Target, aegerolysin from Cordycipitaceae: MAYAQWVSVTIVNLVHTGLITVQDAQMIWGKFYEGENKNSEILPEQVNKTTVASGAQASVGASGRSDSSSGVEGSFSLFLGGQKICGVYFSCPWGDKWNDFQLKDYDAATSPYSITTSPINRDSGALGNVTVTVLSR

Starting minibinder: QAPPFSSRSRYYLDKFKDFGEGLKLFLAFAKEQGVDPQDMTREEKEAYFELFFKKYPHLFKAV

Structure prediction before any mutation:
Amino acid sequence: MAYAQWVSVTIVNLVHTGLITVQDAQMIWGKFYEGENKNSEILPEQVNKTTVASGAQASVGASGRSDSSSGVEGSFSLFLGGQKICGVYFSCPWGDKWNDFQLKDYDAATSPYSITTSPINRDSGALGNVTVTVLSR
Amino acid sequence: QAPPFSSRSRYYLDKFKDFGEGLKLFLAFAKEQGVDPQDMTREEKEAYFELFFKKYPHLFKAV
């Protein structure tokens, strides 16, 4: 089956030291998937095992379900050294609604990290591939 | 000012003081009401957010 509503978030850790961990993965609508196969559903607890070493990258994928016309909406948090550095929220609704992708719990003016995203498809269709890059300031 | 009709759940999501914690507690609240979050319609999600806000207003930013 083809998945029209999906997102793949690639987390790029450019901090000199420190492990980025994914925590509090939560799905409102849809499912997480593993690797490049959107049929390979994984549970939030498996997503919460994701780690990104300094200088490395890893991805978290989510899609609508194959047996229904539904979007995908969910979140997870990024931690570095045991401290939350941001939340990641994504919404890729079905129909004529608009996509959303936001960094949550992140204040660029006060954070010790620069966290940026690649361009976001805020119209309809898939969010597609989104890169979240973490640097020290 | 109230968000557009299609954005009522988004209104609450944007107002959590801590997004990860707020969302986690909301999903737990829905399950306590006997509702699988994956089975909620958009309208049900909006209704359960209103109930959740009334019960736990301290989890949300001031308007």

All structures and changes in binding described here were computed, not measured.

The first candidate, L23E, was computed to be unfavorable. The binder's Leu23, in helix 2, had rested against the target's Gln26 and Ile28, and with glutamate there the binder could not be placed reliably. A charge was probably costly against this partly nonpolar strand surface.

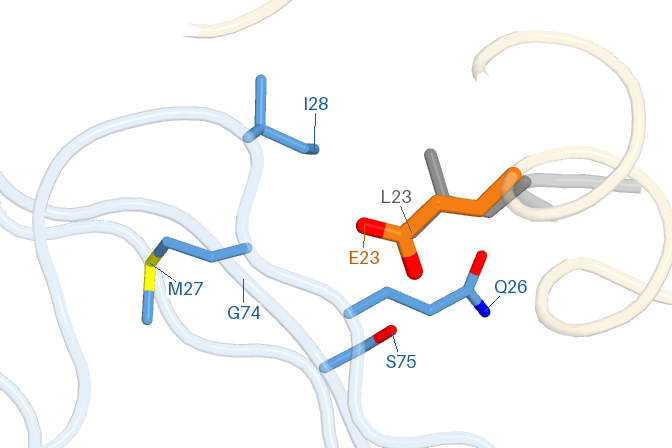
L23E overlaid on the earlier pose, with the old side chain gray, the new one orange, and target residues including Gln26 and Ile28 blue. Only one of the repeated predictions is pictured each time, with dashes for its possible hydrogen bonds; the discussion ignores those that don't recur across predictions.

L23Y also came out unfavorable against the starting design. No dependable pose replaced the leucine's fit against target Gln26 and Ile28. Taken with the glutamate result, this suggested a site suited to a moderately sized aliphatic side chain, and Leu23 stayed.

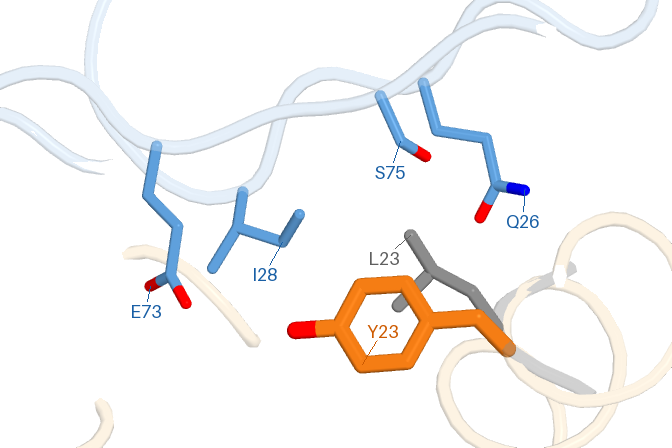
L23Y beside target Gln26, Ile28, Glu73 and Ser75.

R10K+M40G left predicted binding about the same and was not kept. Lysine preserved the salt bridge from binder position 10 to target Asp100. Binder Met40 had made a backbone hydrogen bond to target Trp29, which the glycine only grazed.

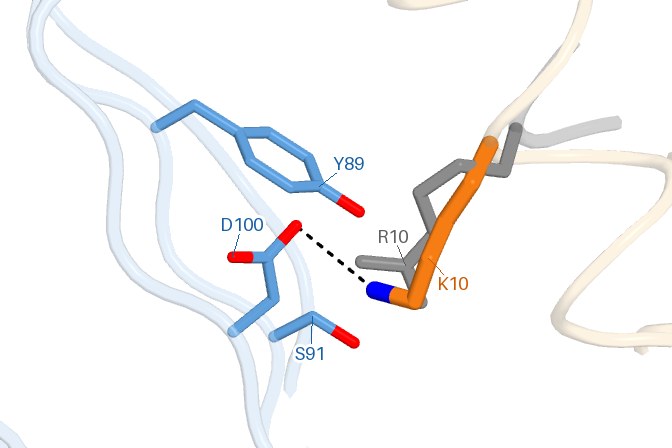
R10K with target Tyr89, Ser91 and Asp100.

P37F was computed to be neutral. The binder's loop residue Pro37 had brushed target Ile28 and Trp29, whereas phenylalanine settled against Ile28. The added packing brought no net benefit, so proline remained.

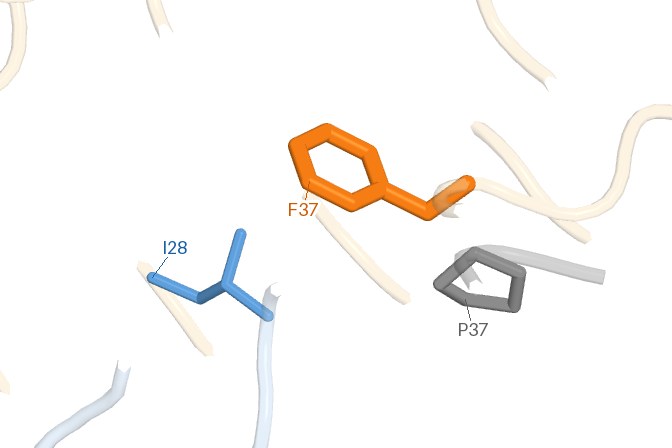
P37F next to target Ile28.

The substitution L13M was computed to be favorable and gave the best design so far. At this helix 1 position, both leucine and methionine lay against target Tyr89. The flexible methionine may have fitted the ring better, though the contacts alone did not explain the gain.

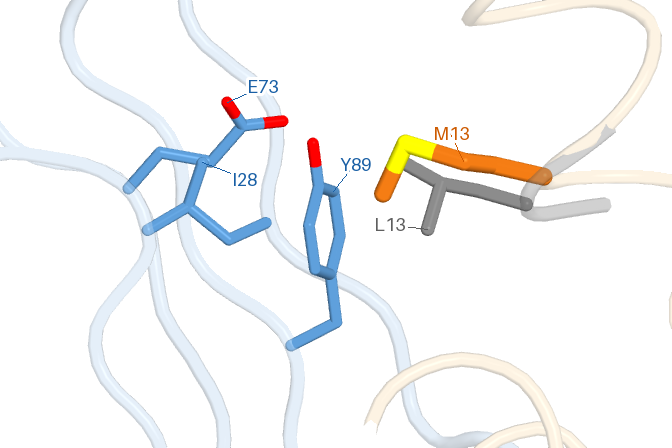
L13M with target Ile28, Glu73 and Tyr89.

On that background, the prediction for L27Q was unfavorable. Binder Leu27 had lightly touched target Gln26, Met27 and Ile28, while glutamine pressed against Gln26. Elsewhere, binder Ser6 gained contact with target Lys97, and binder Arg10 gained hydrogen bonds to target Ser91 and the Trp98 backbone. However, the binder's Asp18, Gly20 and Leu23 lost their respective contacts with target Lys84, Gln26 and Ile28. The binder seemed to have shifted at the expense of helix 2.

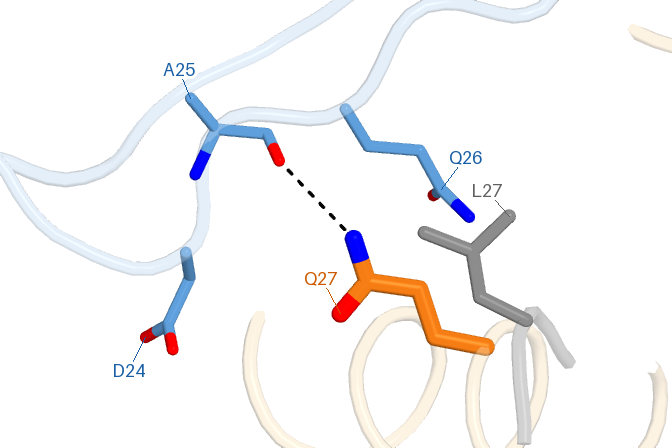
L27Q near target Asp24, Ala25 and Gln26, with the old binder overlaid on the new pose.

R10Q was computed to be unfavorable. Binder Arg10 only skimmed target Asp100 in the best design so far, yet the glutamine candidate had no reliable pose. Since lysine had been tolerated in R10K+M40G, a positive charge near that aspartate may have mattered.

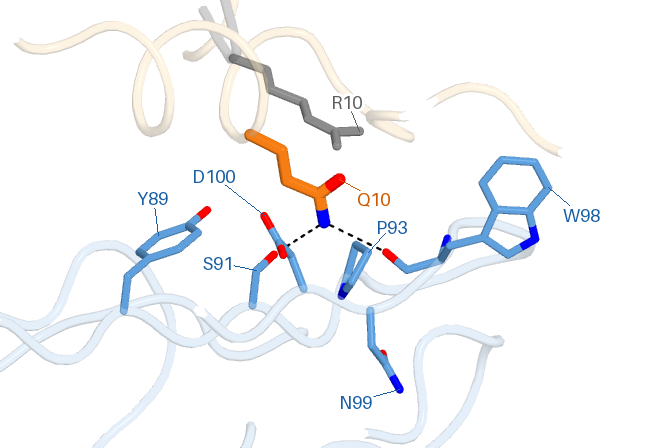
R10Q among target Ser91, Trp98 and Asp100.

P4V made no appreciable difference to predicted binding and was set aside. Neither proline nor valine at this binder loop position held a steady contact with the target.

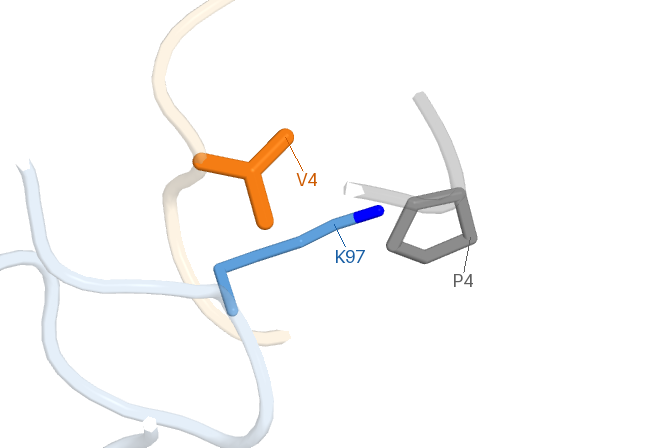
P4V and target Lys97, with the old binder overlaid on the new pose.

F19H was computed to be strongly unfavorable. Binder Phe19, in helix 2, had nestled against target Tyr89 and Lys104 while its backbone hydrogen-bonded to Asp105. Histidine left the pose uncertain. Its smaller, more polar ring was probably a poor partner for the tyrosine ring and the hydrocarbon stretch of the lysine.

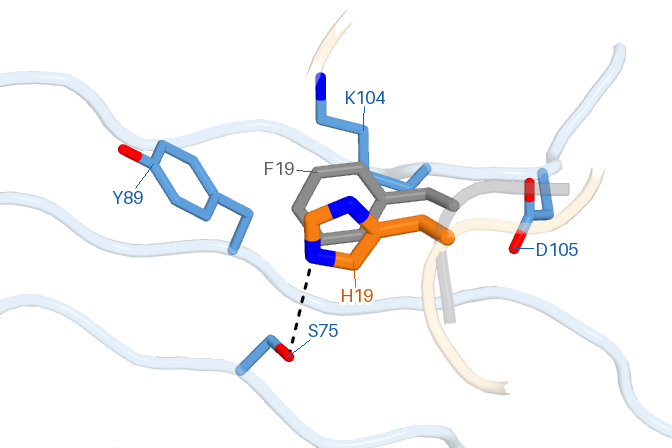
F19H with target Ser75, Tyr89, Lys104 and Asp105.

The double substitution M13Q+F19G likewise gave a strongly unfavorable prediction. It removed two hydrophobic binder side chains from target Tyr89, and no trustworthy pose remained. Glycine may also have loosened helix 2, but the effects of the two substitutions could not be separated.

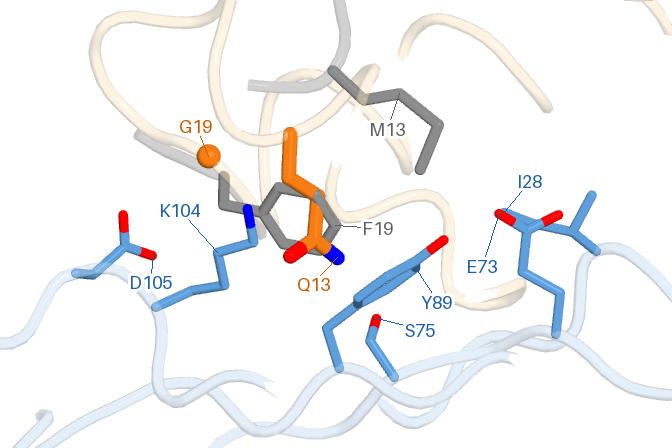
M13Q+F19G overlaid on the earlier pose, near target Ile28, Tyr89 and Lys104.

For F19A, the computed effect was again strongly unfavorable, and the binder had no well-defined placement. Alanine suits a helix and could in principle keep the backbone bond to target Asp105, so the loss pointed to the missing phenyl ring against target Tyr89 and Lys104.

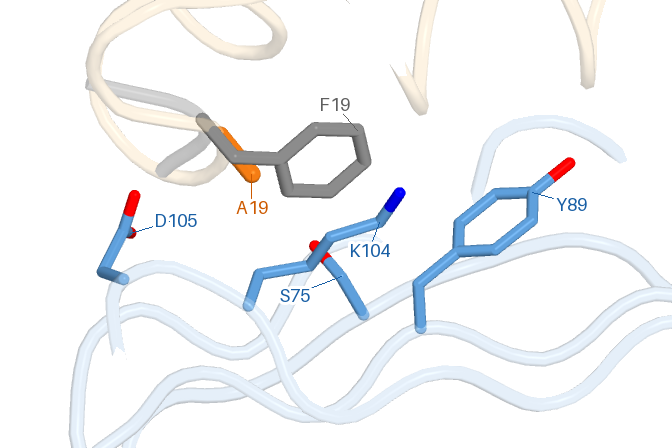
F19A beside target Ser75, Tyr89, Lys104 and Asp105.

F19D+M40R was computed to be highly unfavorable. Neither binder Phe19's contacts nor binder Met40's backbone bond to target Trp29 had a reliable counterpart in this candidate. Aspartate would strip away hydrophobic surface and bring a like charge near target Asp105, although the arginine could have contributed too.

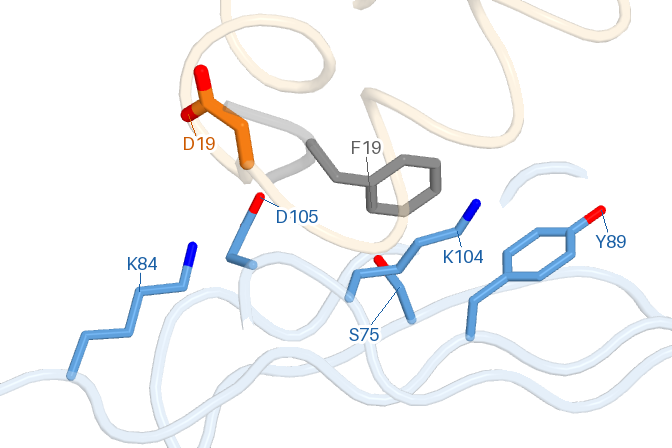
F19D overlaid on the earlier pose, with target Lys84, Tyr89, Lys104 and Asp105.

A large unfavorable change was predicted for P4Y+K24N. Binder Pro4 had no steady partner, whereas binder Lys24 had formed a salt bridge with target Asp24 and a backbone hydrogen bond to target Gln26. The candidate could not be positioned with confidence. Loss of the positive charge was a plausible cause, but the tyrosine could not be excluded.

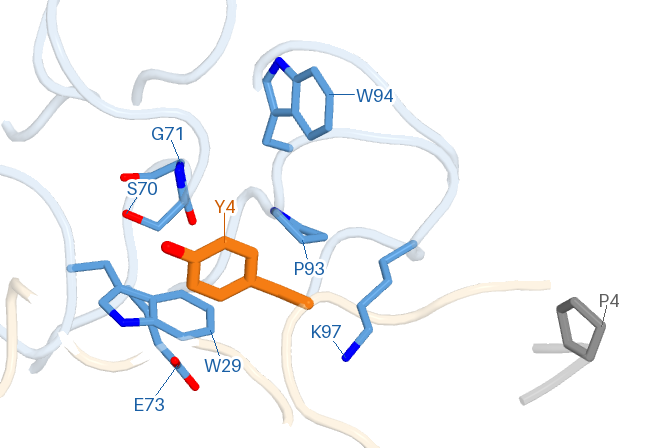
P4Y overlaid on the earlier pose, near target Trp29, Pro93, Trp94 and Lys97.

K24R was computed to be favorable and joined L13M in the best design so far. Arginine kept both the salt bridge to target Asp24 and the backbone bond to target Gln26. The unchanged contacts left the gain unexplained, though arginine's longer reach or good helix propensity may have helped.

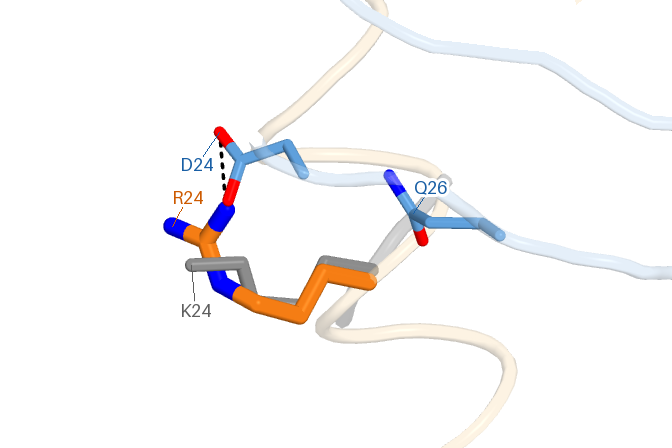
K24R with target Asp24 and Gln26.

D14E was unfavorable in the computation. Binder Asp14, in helix 1, had formed a salt bridge with target Lys104, but glutamate made only marginal contact with it. The charge was the same, so the extra methylene probably put the carboxylate out of position.

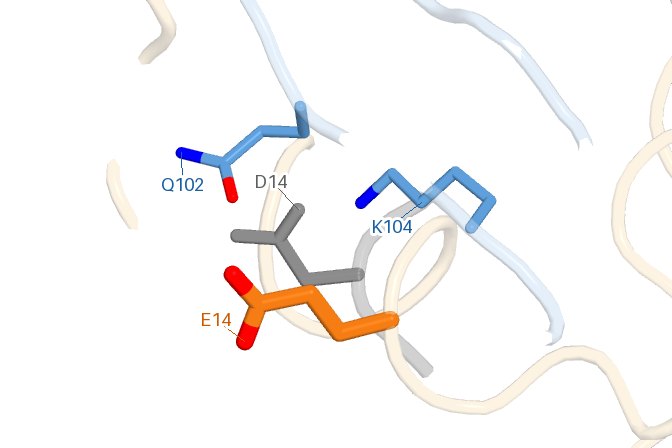
D14E beside target Gln102 and Lys104.

R42W+A62P was computed to be favorable, and both substitutions were carried forward. Binder Arg42, in helix 3, had only grazed target Trp29, while tryptophan lay against target Trp29, Pro93 and Lys97. Binder Arg10 traded a salt bridge with target Asp100 for hydrogen bonds to Ser91 and the Trp98 backbone, and binder Met40 regained its backbone bond to target Trp29. A broad, neutral ring plausibly suited this patch better than a positive charge near Lys97. Binder position 62 had no steady contact before or after, but neither substitution was tested alone.

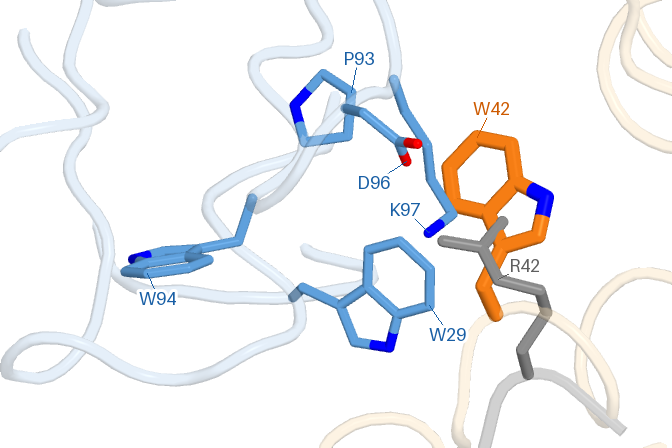
R42W among target Trp29, Pro93 and Lys97.

With G20R, the prediction was strongly unfavorable. Binder Gly20 had sat close enough to hydrogen-bond to target Gln26 through its backbone, and arginine left no credible pose. There was probably too little room for a long side chain where helix 2 met the target.

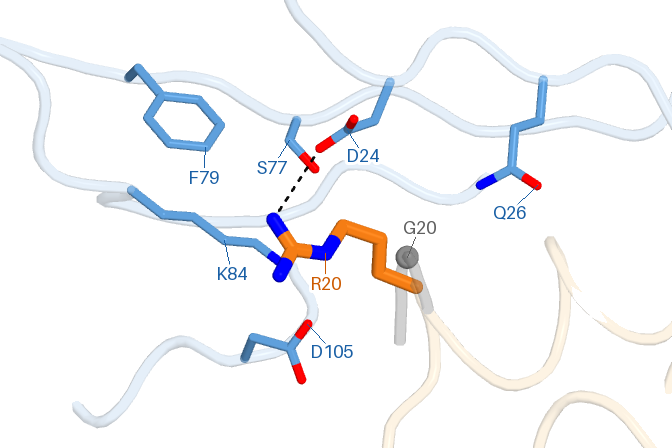
G20R with target Asp24, Gln26, Ser77 and Lys84.

F19P was also computed to be strongly unfavorable. Binder Phe19 had been seated against target Ser75, Tyr89 and Lys104, and with proline the pose became uncertain. Proline lacks both the aromatic ring and the backbone NH, so it probably sacrificed the hydrogen bond to target Asp105 along with the packing.

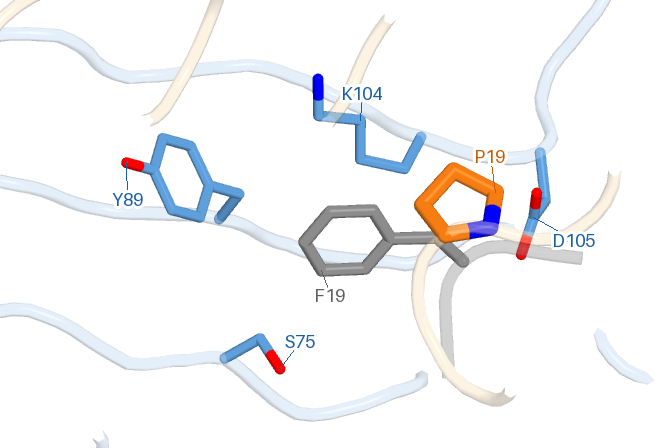
F19P overlaid on the earlier pose, beside target Ser75, Tyr89, Lys104 and Asp105.

G20A gave a favorable prediction and was kept. Alanine preserved the backbone bond to target Gln26 and added contact with target Asp24, although binder Arg24 lost its salt bridge to that aspartate. A methyl group apparently fitted where arginine had not, and it may also have steadied helix 2.

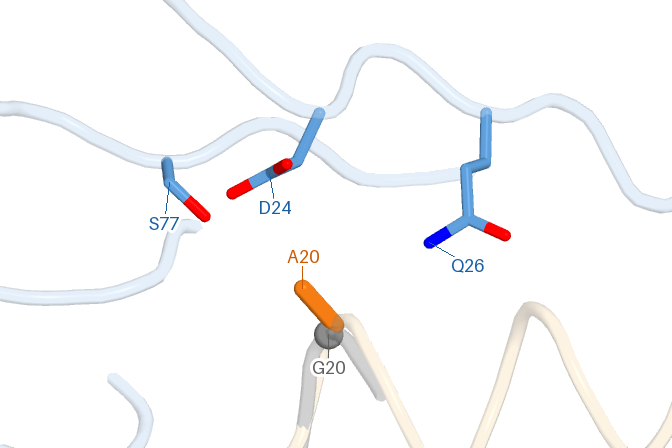
G20A with target Asp24, Gln26 and Ser77.

That candidate, carrying L13M+G20A+K24R+R42W+A62P, was the best overall. Its binding was computed to be far more favorable than that of the starting design, and its interface was modelled with confidence.

Final minibinder: QAPPFSSRSRYYMDKFKDFAEGLRLFLAFAKEQGVDPQDMTWEEKEAYFELFFKKYPHLFKPV

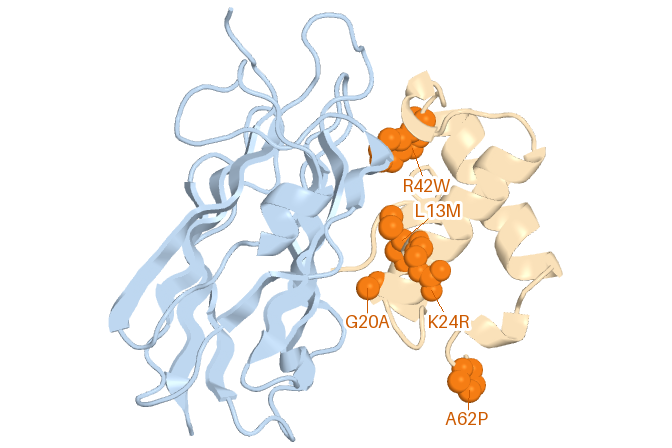
The whole final complex, with the target pale blue, the binder pale orange and the side chains that differ from the start as orange spheres.

The predictions favored a binder that laid hydrophobic side chains across the target's strands. Binder Phe19, against target Ser75, Tyr89 and Lys104, was the clearest requirement, since every candidate lacking it was strongly unfavorable. Around it, the preferred binder residues were methionine at 13 against target Tyr89, leucine at 23 against target Gln26 and Ile28, leucine at 27 against target Ile28, and a small alanine at 20 beside target Asp24 and Gln26. A second patch centered on target Trp29, which received backbone hydrogen bonds from binder Pro37 and Met40 and packing from binder Gln38, Lys45 and Trp42, the last supported only together with A62P.

Around these patches, the predictions favored a positive side chain at binder position 10, the short aspartate at 14 for target Lys104, and arginine over lysine at 24. Binder Asp18 and Lys45 formed salt bridges with target Lys84 and Glu73, respectively, but were never varied. The changes to avoid in the binder were a smaller or more polar residue at 19, a bulky charged one at 20, glutamate or tyrosine at 23, glutamine at 10 or 27, and a longer acid at 14.